The target is CutA, a divalent-cation tolerance protein from Pseudomonadota. Its site combines helix, strand and loop residues into a surface rich in acidic and aromatic side chains. The binder is a 122-residue nanobody.

Target sequence: MVEEADEPVFIYTTFATREAAAQVGGQLVEERVAACVNIYPGMVSIYSWEGTLEQAEEVGMLVKTRRARAEEAVAALERLHPYDTPAVLVIPTSGGSDNYRRWIKAMTEPAAEPPAAMEPGSESGPDGP

Starting nanobody: QVQLQESGGGLVQPGGSLRLSCAASGFTIRDYAMSWVRQAPGEGREWVSAIKRKTGNTYYADSVKGRFTIARDNVKNTLYLLMDSLKSDDTAVYYCARNLRKNVFDISRAIWGQGTQVTVSS

Folding the sequences together gives this model.
């Protein structure tokens, strides 16, 4: 029923602001390369960039998609992301609820045809967290 | 010595076009994210456009999207801003900047040129 290509993956990335994360996350969902995104404000990041040790408040974002769409989602993140070299890391899953995995697949099917591509009876998964 | 020298500004009527140039010396522009930033009279600096280092992905402020094009010539080590459909609101001093923050919209540590004046007046 759920093939390896349909198994969920997370993509972890970070932003400077919630607004930037919401804008990019919304676009990933609209392009159907992500089923949803979860945005986590209140993060402190410590890193070295161009020779300077920096400490900054950042926002984490977890992108939920499936293995078959992961490369496209990564490419979209790199295109859309405001960072010069953004964190974009794919995290595999080892399983999950059948209903939620089916929902992720349904939300990440390409919109190849006008309106008729969405079949009645596709289950909506629970939204975020 | 890192230097950025802007040129190509001037007086233009609304709807007109200009091409700004930024000659870089002392570093290779391909190795850094580069930006155009503008400052209107009495205003703070406003980020206009950026281009990422290796990938060359480009970004634009909503106010200029569709009208301005950022480009670079790695052979001449020069950054360009092609400005079309200019409006009076585009009147500002335009600066070329070498980004030093990972967020290309964050210009707080940028290295700046001297700027070139663009005036759009009917």
């Amino acid at each position: 029923m759920v093939e390896e290509a349909d198994e969920p993956v997370f993509i972890y990335t970070t932003f400077a602001t919630r607004e930037a994360a919401a804008q990019v996350g919304g676009q990933l969902v609209e392009e159907r390369v992500a089923a949803c995104v979860n945005i986590y404000p209140g993060m402190v990041s410590i890193y070295s960039w161009e020779g300077t040790l920096e400490q900054a408040e950042e926002v984490g974002m977890l992108v939920k998609t499936r293995r078959a769409r992961a490369e496209e989602a990564v490419a979209a993140l790199e295109r859309l992301h405001p960072y010069d070299t953004p964190a974009v890391l794919v995290i595999p899953t080892s399983g999950g609820s059948d209903n939620y995995r089916r929902w992720i697949k349904a939300m990440t099917e390409p919109a190849a045809e006008p309106p008729a591509a969405m079949e009645p009876g596709s289950e909506s998964g629970p939204d975020g967290p | 010595q890192v230097q950025l020298q802007e040129s190509g500004g001037g007086l233009v009527q609304p709807g007109g076009s200009l091409r700004l140039s930024c000659a870089a010396s002392g570093f290779t522009i391909r190795d850094y994210a580069m930006s155009w930033v503008r400052q209107a009279p009495g205003e703070g600096r406003e980020w206009v456009s950026a281009i990422k280092r290796k990938t060359g992905n480009t970004y634009y402020a909503d106010s200029v999207k569709g009208r301005f094009t950022i480009a670079r010539d790695n052979v001449k080590n020069t950054l360009y801003l092609l400005m079309d459909s200019l409006k009076s609101d585009d009147t500002a001093v335009y600066y070329c900047a070498r980004n030093l923050r990972k967020n290309v919209f964050d210009i707080s540590r940028a290295i700046w040129g001297q700027g070139t004046q663009v005036t759009v007046s009917s």

Every structure and change in binding described here is computed, and none is measured in a laboratory. Residues are numbered sequentially along each chain, with no antibody numbering scheme.

At the start, the binder's CDR2 loop hydrogen-bonds to the target backbone through Lys52 and Tyr59 and forms salt bridges through Arg53. In CDR3, Arg101, Lys102 and Arg109 pair with target glutamates, while Asn103, Val104 and Phe105 lie along the target loop from Pro82 to Asp84. Each design is made from, and compared with, the best one so far, called the baseline.

Does K102F weaken or strengthen the binder's predicted grip on the target?

It weakens it. Binder Lys102 rests against target Tyr47, Trp49 and Tyr83, forms a salt bridge with Glu58 and shares a backbone hydrogen bond with Asp84. Phenylalanine might seem suited to aromatic neighbours, but it is bulkier and has no charge for Glu58. That explanation is an inference, since this design cannot be placed reliably on the target.

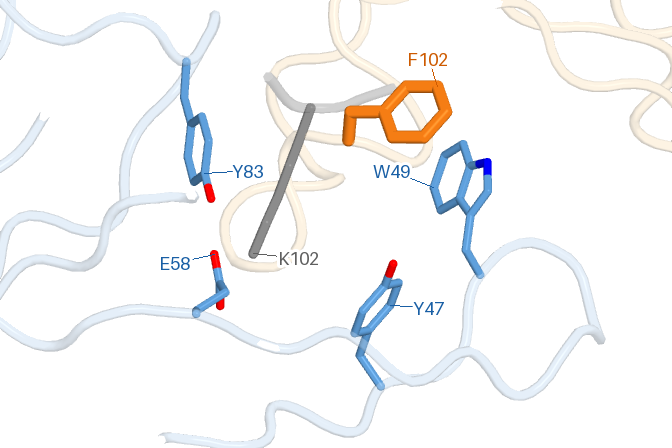
K102F is shown with the old side chain in gray, the new one in orange, and target Tyr47, Trp49, Glu58 and Tyr83 in blue. In every panel, a dashed line is a polar contact in that particular model; only those that persist from model to model count as bonds in the text.

Is the effect of K52R with K102Y on predicted affinity enhancing, neutral or detrimental?

Detrimental. Binder Lys52 hydrogen-bonds to the backbone of target Glu78, His81 and Tyr83, an arrangement that arginine's broader tip may not reproduce. Tyrosine at 102 again removes the charge facing target Glu58. No trustworthy bound structure emerges, and either mutation could be responsible.

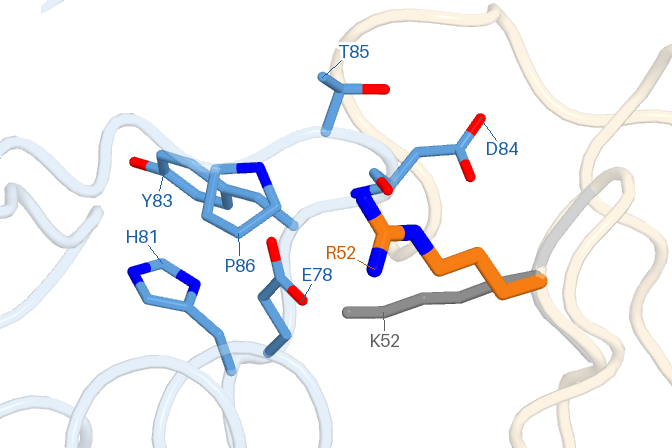
K52R is overlaid on the baseline's pose near target Glu78, His81, Tyr83 and Asp84.

Would L100F with N103K be expected to bind any differently from the baseline?

Yes, more weakly in the prediction. In CDR3, Leu100 only grazes target Trp49 and Glu50, while Asn103 sits against target Tyr83. The larger replacements may disturb the loop around binder Lys102, but their placement is too uncertain to tell.

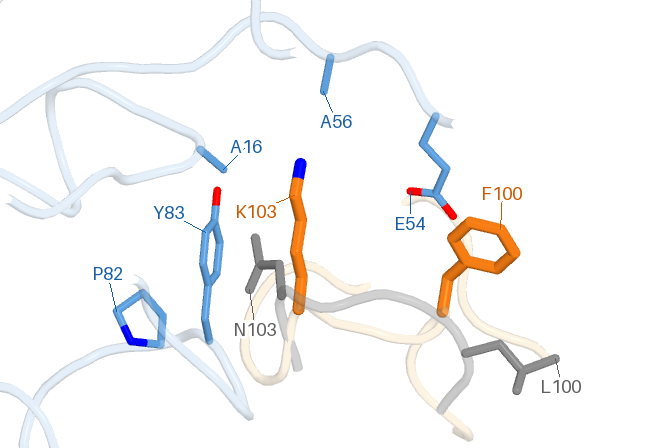
L100F and N103K are shown with target Ala16, Glu54, Ala56, Pro82 and Tyr83.

Does Y59R with L100E weaken the modelled interaction?

No, the modelled interaction tightens, and both mutations enter the baseline. Binder Tyr59 hydrogen-bonds to the backbone of target Glu78, Arg79 and His81, whereas Arg59 bonds to that of Leu80 and His81. Binder Asn57 also gains a bond to the target Glu78 backbone, and binder Glu100 merely brushes target Trp49. A positive side chain plausibly suits the carbonyls at this helix end, although the pairing prevents giving it sole credit.

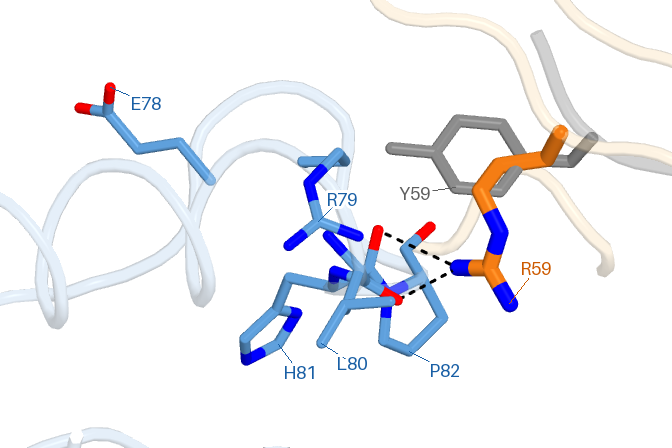
Y59R is shown beside the target stretch from Glu78 to Pro82.

I need a binder predicted to be at least as good as the baseline. Does R53P with N103D clear that bar?

No, it falls far short, with no dependable bound arrangement. Binder Arg53 forms salt bridges with target Glu50 and Asp84, and its backbone hydrogen-bonds to Asp84. Proline removes the charge and constrains the backbone, while aspartate at 103 brings negative charge toward an acidic site. Either could contribute.

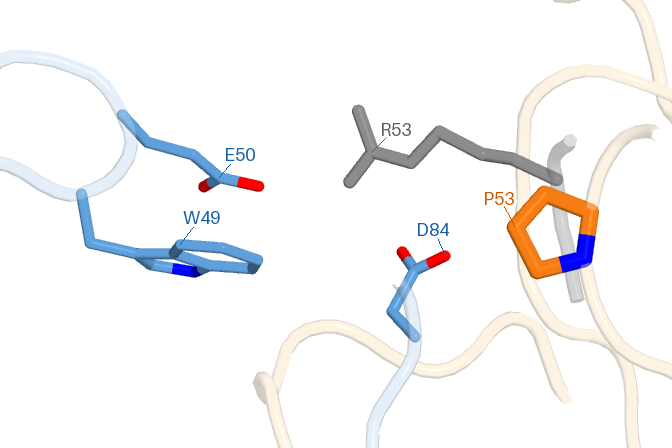
R53P is shown with target Trp49, Glu50 and Asp84.

Does R101A with F105M weaken or strengthen the predicted grip?

Neither: it is essentially unchanged, and the baseline stays. Binder position 101 trades its salt bridge with target Glu54 for a faint contact with Trp49. Methionine at 105 scarcely reaches target Pro82, where phenylalanine packs, but binder Arg59 now settles against that proline. The lost contacts seem dispensable or compensated here.

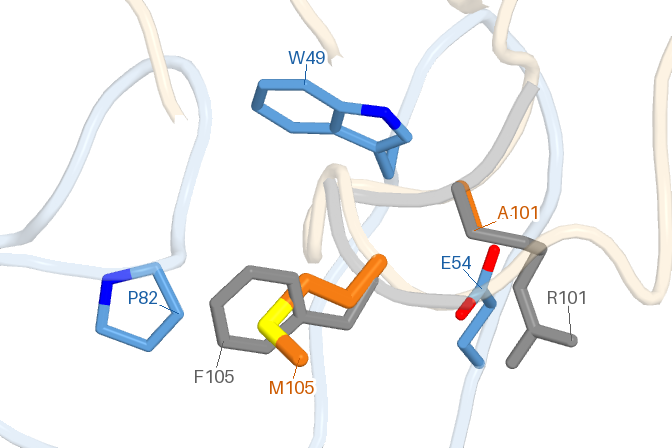
R101A and F105M are shown with target Trp49, Glu54 and Pro82.

How would you classify the effect of R59Y with R101A on computed affinity: enhancing, neutral or detrimental?

Detrimental. The binder gives up the arginines that engage the target's Leu80 and His81 backbone and its Glu54, and its position becomes uncertain. Because R101A is tolerated alongside F105M, the return to Tyr59 is the likelier cause.

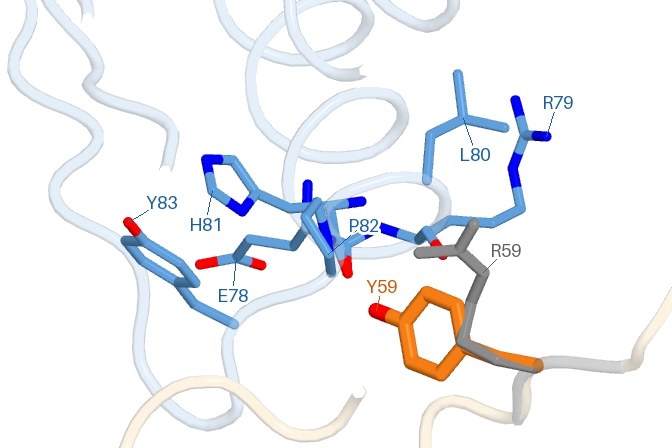
R59Y is overlaid on the baseline's pose beside target residues Glu78 to Tyr83.

Would K102E make any difference to predicted binding?

Yes, it is predicted to be far weaker. Glutamate puts a negative charge where binder Lys102 pairs with target Glu58, so repulsion is a reasonable inference, though no reliable complex confirms it. Together with K102F, this suggests that the aromatic pocket favors a slender side chain with a positive tip.

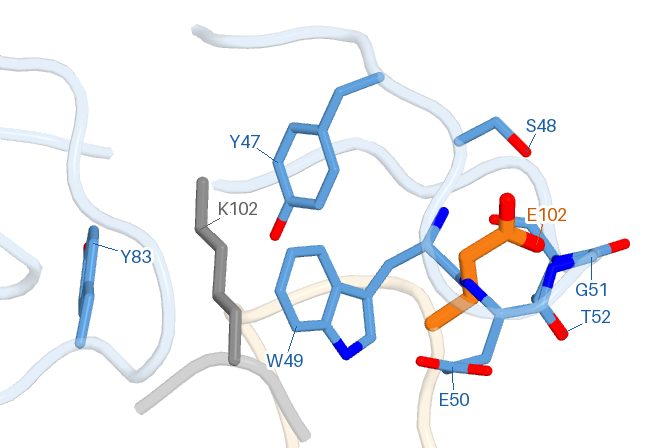
K102E is overlaid on the baseline's pose near target Tyr47, Trp49, Glu50 and Tyr83.

Does K52T with T58D weaken the computed interaction?

No, it is essentially unaffected, and neither mutation is kept. Binder Thr52 still lies against target Asp84 but loses lysine's hydrogen bonds to the target backbone, and binder position 58 loses its slight touch on target Arg79. Binder Arg59 gains bonds to the backbone of target Glu78 and Arg79 while releasing Leu80, which may compensate.

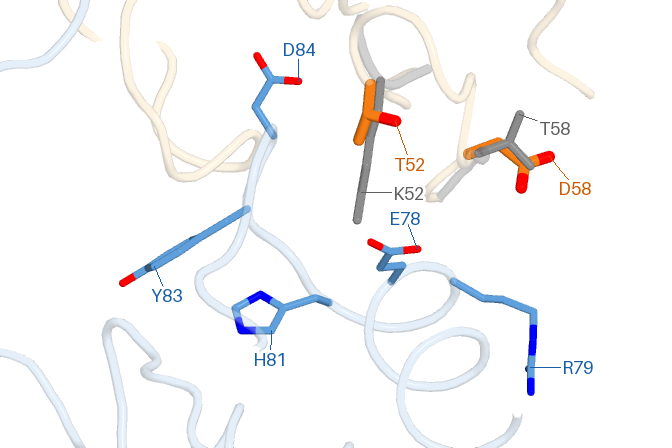
K52T and T58D are shown with target Glu78, Arg79, His81, Tyr83 and Asp84.

Does V104F at least match the baseline in predicted binding?

No, it falls short. Binder Val104 shares a backbone hydrogen bond with target Pro82 and fits against Asp84. Such a close approach may leave too little room for a phenyl ring, although the new contacts cannot be established.

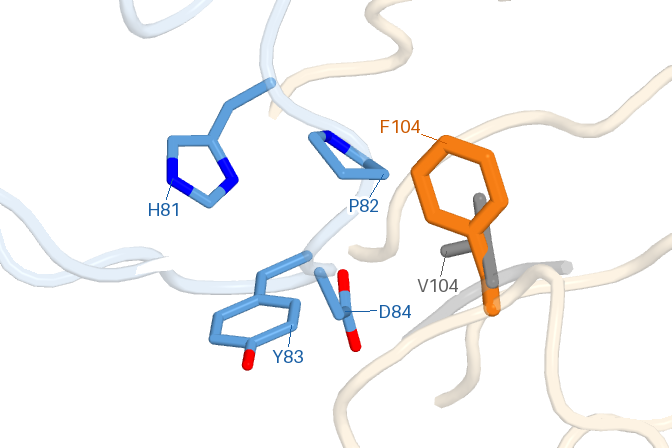
V104F is shown with target His81, Pro82, Tyr83 and Asp84.

Is R59Y with R101Q expected to loosen or tighten the binder's grip?

It is expected to loosen it, and no convincing complex results. Glutamine at 101 is polar but cannot form a salt bridge with target Glu54, and tyrosine again replaces the arginine bonded to the target backbone. Both designs that restore binder Tyr59 lose ground, though both also alter position 101.

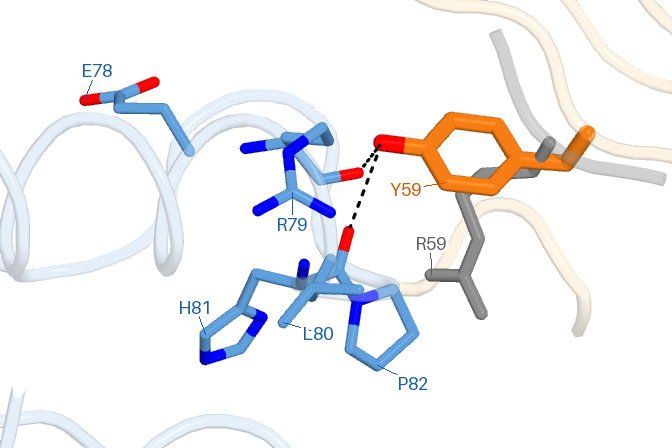
R59Y is shown with target Glu78, Arg79, Leu80, His81 and Pro82.

Is K54N with R101Q enhancing, neutral or detrimental for modelled affinity?

Neutral, so the baseline stands. Binder position 54, in CDR2, makes no lasting target contact with either side chain. Binder Gln101 loses the salt bridge and only skims target Trp49 and Glu54. Tolerance of R101Q here points further toward R59Y as the cause of the previous loss.

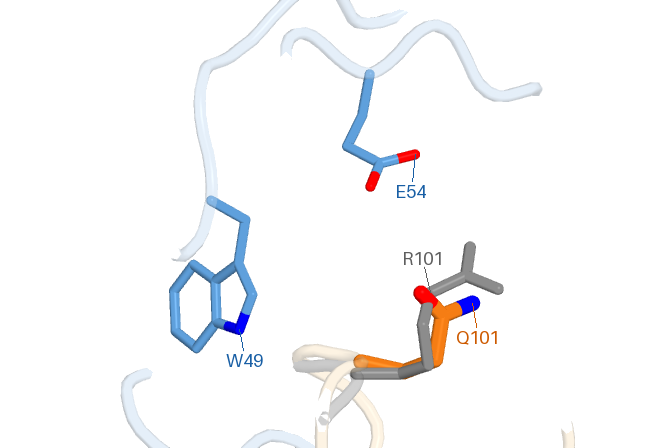
R101Q is shown with target Trp49 and Glu54.

Would Y32H leave the binder holding the target any differently in the prediction?

Yes, more strongly, and it joins the baseline. At this CDR1 position, tyrosine and histidine both make only marginal contact with target Glu50. The contacts do not explain the gain.

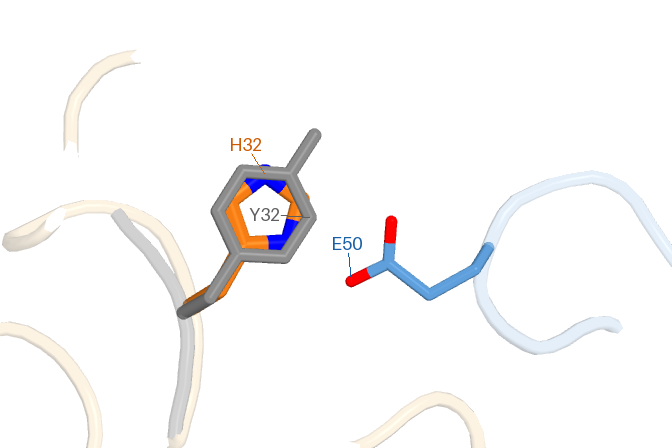
Y32H is shown beside target Glu50.

Does F105E weaken the predicted interaction?

No, the predicted interaction tightens, and the mutation is carried forward. Binder Phe105 lies against target Pro82, whereas Glu105 hardly meets it, and binder Arg59 now packs against target His81 and Pro82. Removing the ring may give that arginine room. Room alone may not be enough, however, since F105M with R101A also brings Arg59 onto Pro82 without a gain.

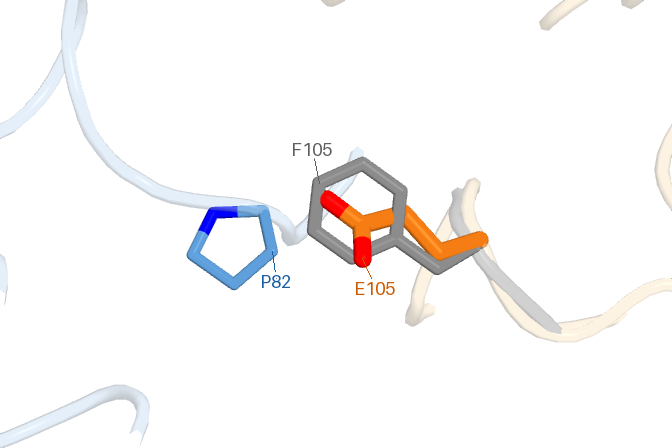
F105E is shown beside target Pro82.

A design must equal or beat this baseline in predicted binding. Does K54Y qualify?

Yes, it matches the baseline, though it does not replace it. Neither lysine nor tyrosine at binder position 54 keeps up any contact with the target. As with asparagine earlier, the side chain probably lies too far from the interface for its chemistry to matter.

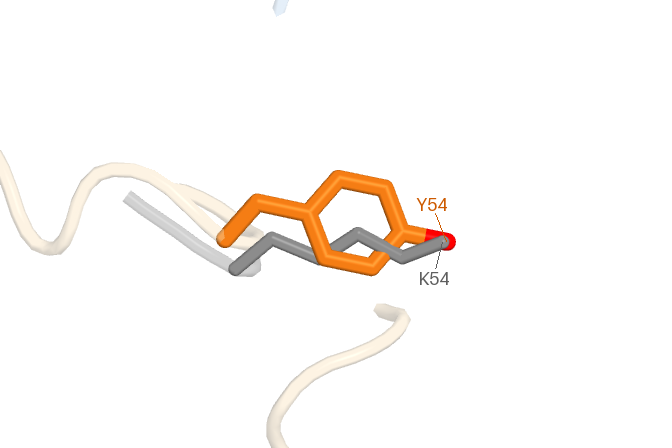
K54Y is shown with no target residue near enough to be drawn.

Does R101Q alone weaken or strengthen the computed grip?

It weakens it. Binder Gln101 gives up the salt bridge to target Glu54 and only brushes Trp49. The same mutation is tolerated with K54N on an earlier baseline, so the value of that bridge appears to depend on the rest of the binder.

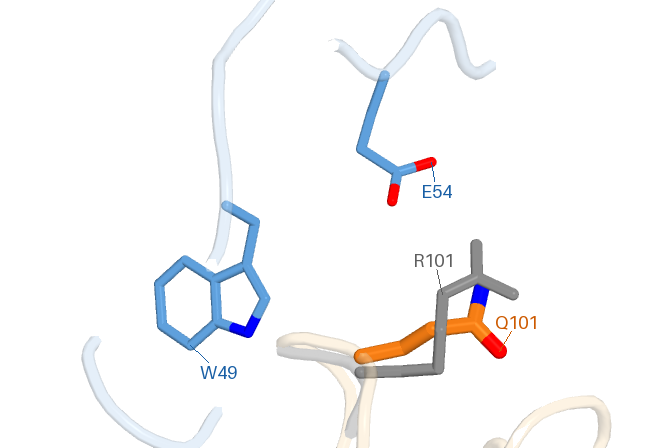
R101Q is shown near target Trp49 and Glu54.

Is the effect of E100L with R101L on predicted affinity enhancing, neutral or detrimental?

Enhancing, and both mutations are kept. Binder Leu100 grazes target Glu50 as well as the Trp49 that glutamate skims, and binder Leu101 exchanges the salt bridge for light contact with target Trp49 and Glu54. The firmer gains lie elsewhere: binder Arg53 now rests against target Trp49, and binder Arg98 forms a salt bridge with target Glu50. Dropping a negative charge along with the positive one preserves the loop's net charge, which may suit this acidic surface better than losing the arginine alone. Neither leucine can be credited separately.

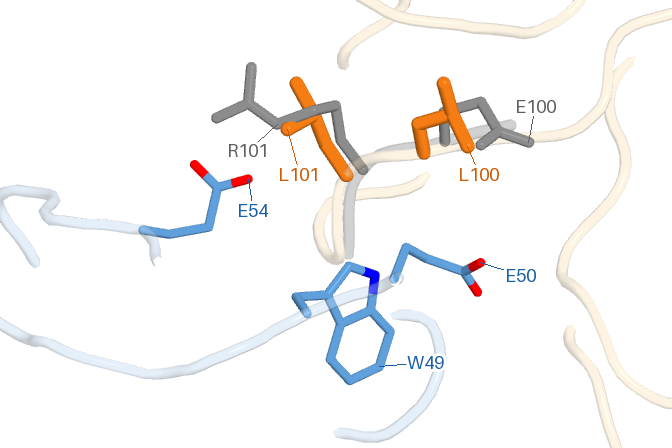
E100L and R101L are shown with target Trp49, Glu50 and Glu54.

This last design is the best overall, with a confidently modelled interface and far better predicted binding than the starting nanobody. It carries Y32H, Y59R, R101L and F105E, with position 100 back at its original leucine.

Final nanobody: QVQLQESGGGLVQPGGSLRLSCAASGFTIRDHAMSWVRQAPGEGREWVSAIKRKTGNTRYADSVKGRFTIARDNVKNTLYLLMDSLKSDDTAVYYCARNLLKNVEDISRAIWGQGTQVTVSS

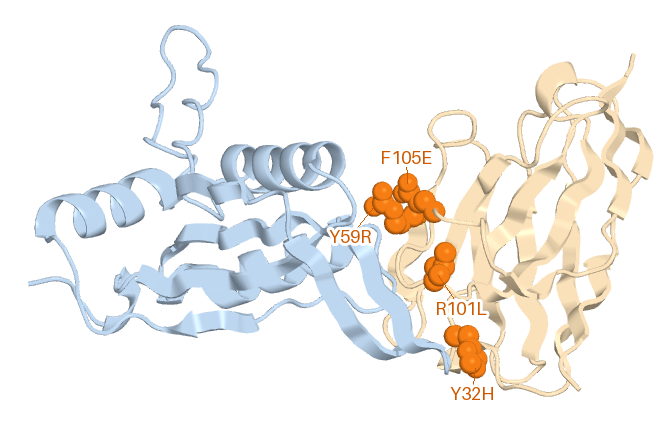
The whole final complex is shown with the target in pale blue, the binder in pale orange and the side chains that differ from the start as orange spheres.

The predictions favor a binder that meets this target's acidic side chains and exposed backbone with well-placed positive charges. The clearest case is binder Lys102, which lies among target Tyr47, Trp49 and Tyr83 and reaches Glu58. In CDR2, they favor Arg53 between target Glu50 and Asp84, and Arg59 at the helix end around target Leu80 to Pro82, although both are tested only in paired mutations. Binder Lys52 and Asn57 add hydrogen bonds to the target backbone, with Lys52 replaceable in at least one setting. Binder His32 and Arg98 engage target Glu50 in the final model, and binder Arg109 pairs with target Glu54.

Along the target loop from Pro82 to Asp84, the predictions favor the binder's compact Asn103 and Val104, and glutamate over phenylalanine at 105. Binder position 54 is permissive, and 101 can do without its salt bridge in some settings, notably with leucines at both 100 and 101. The predictions argue against an aromatic or, above all, an acidic residue at binder position 102, a bulky ring at 104, a return to tyrosine at 59, and proline at 53 combined with aspartate at 103.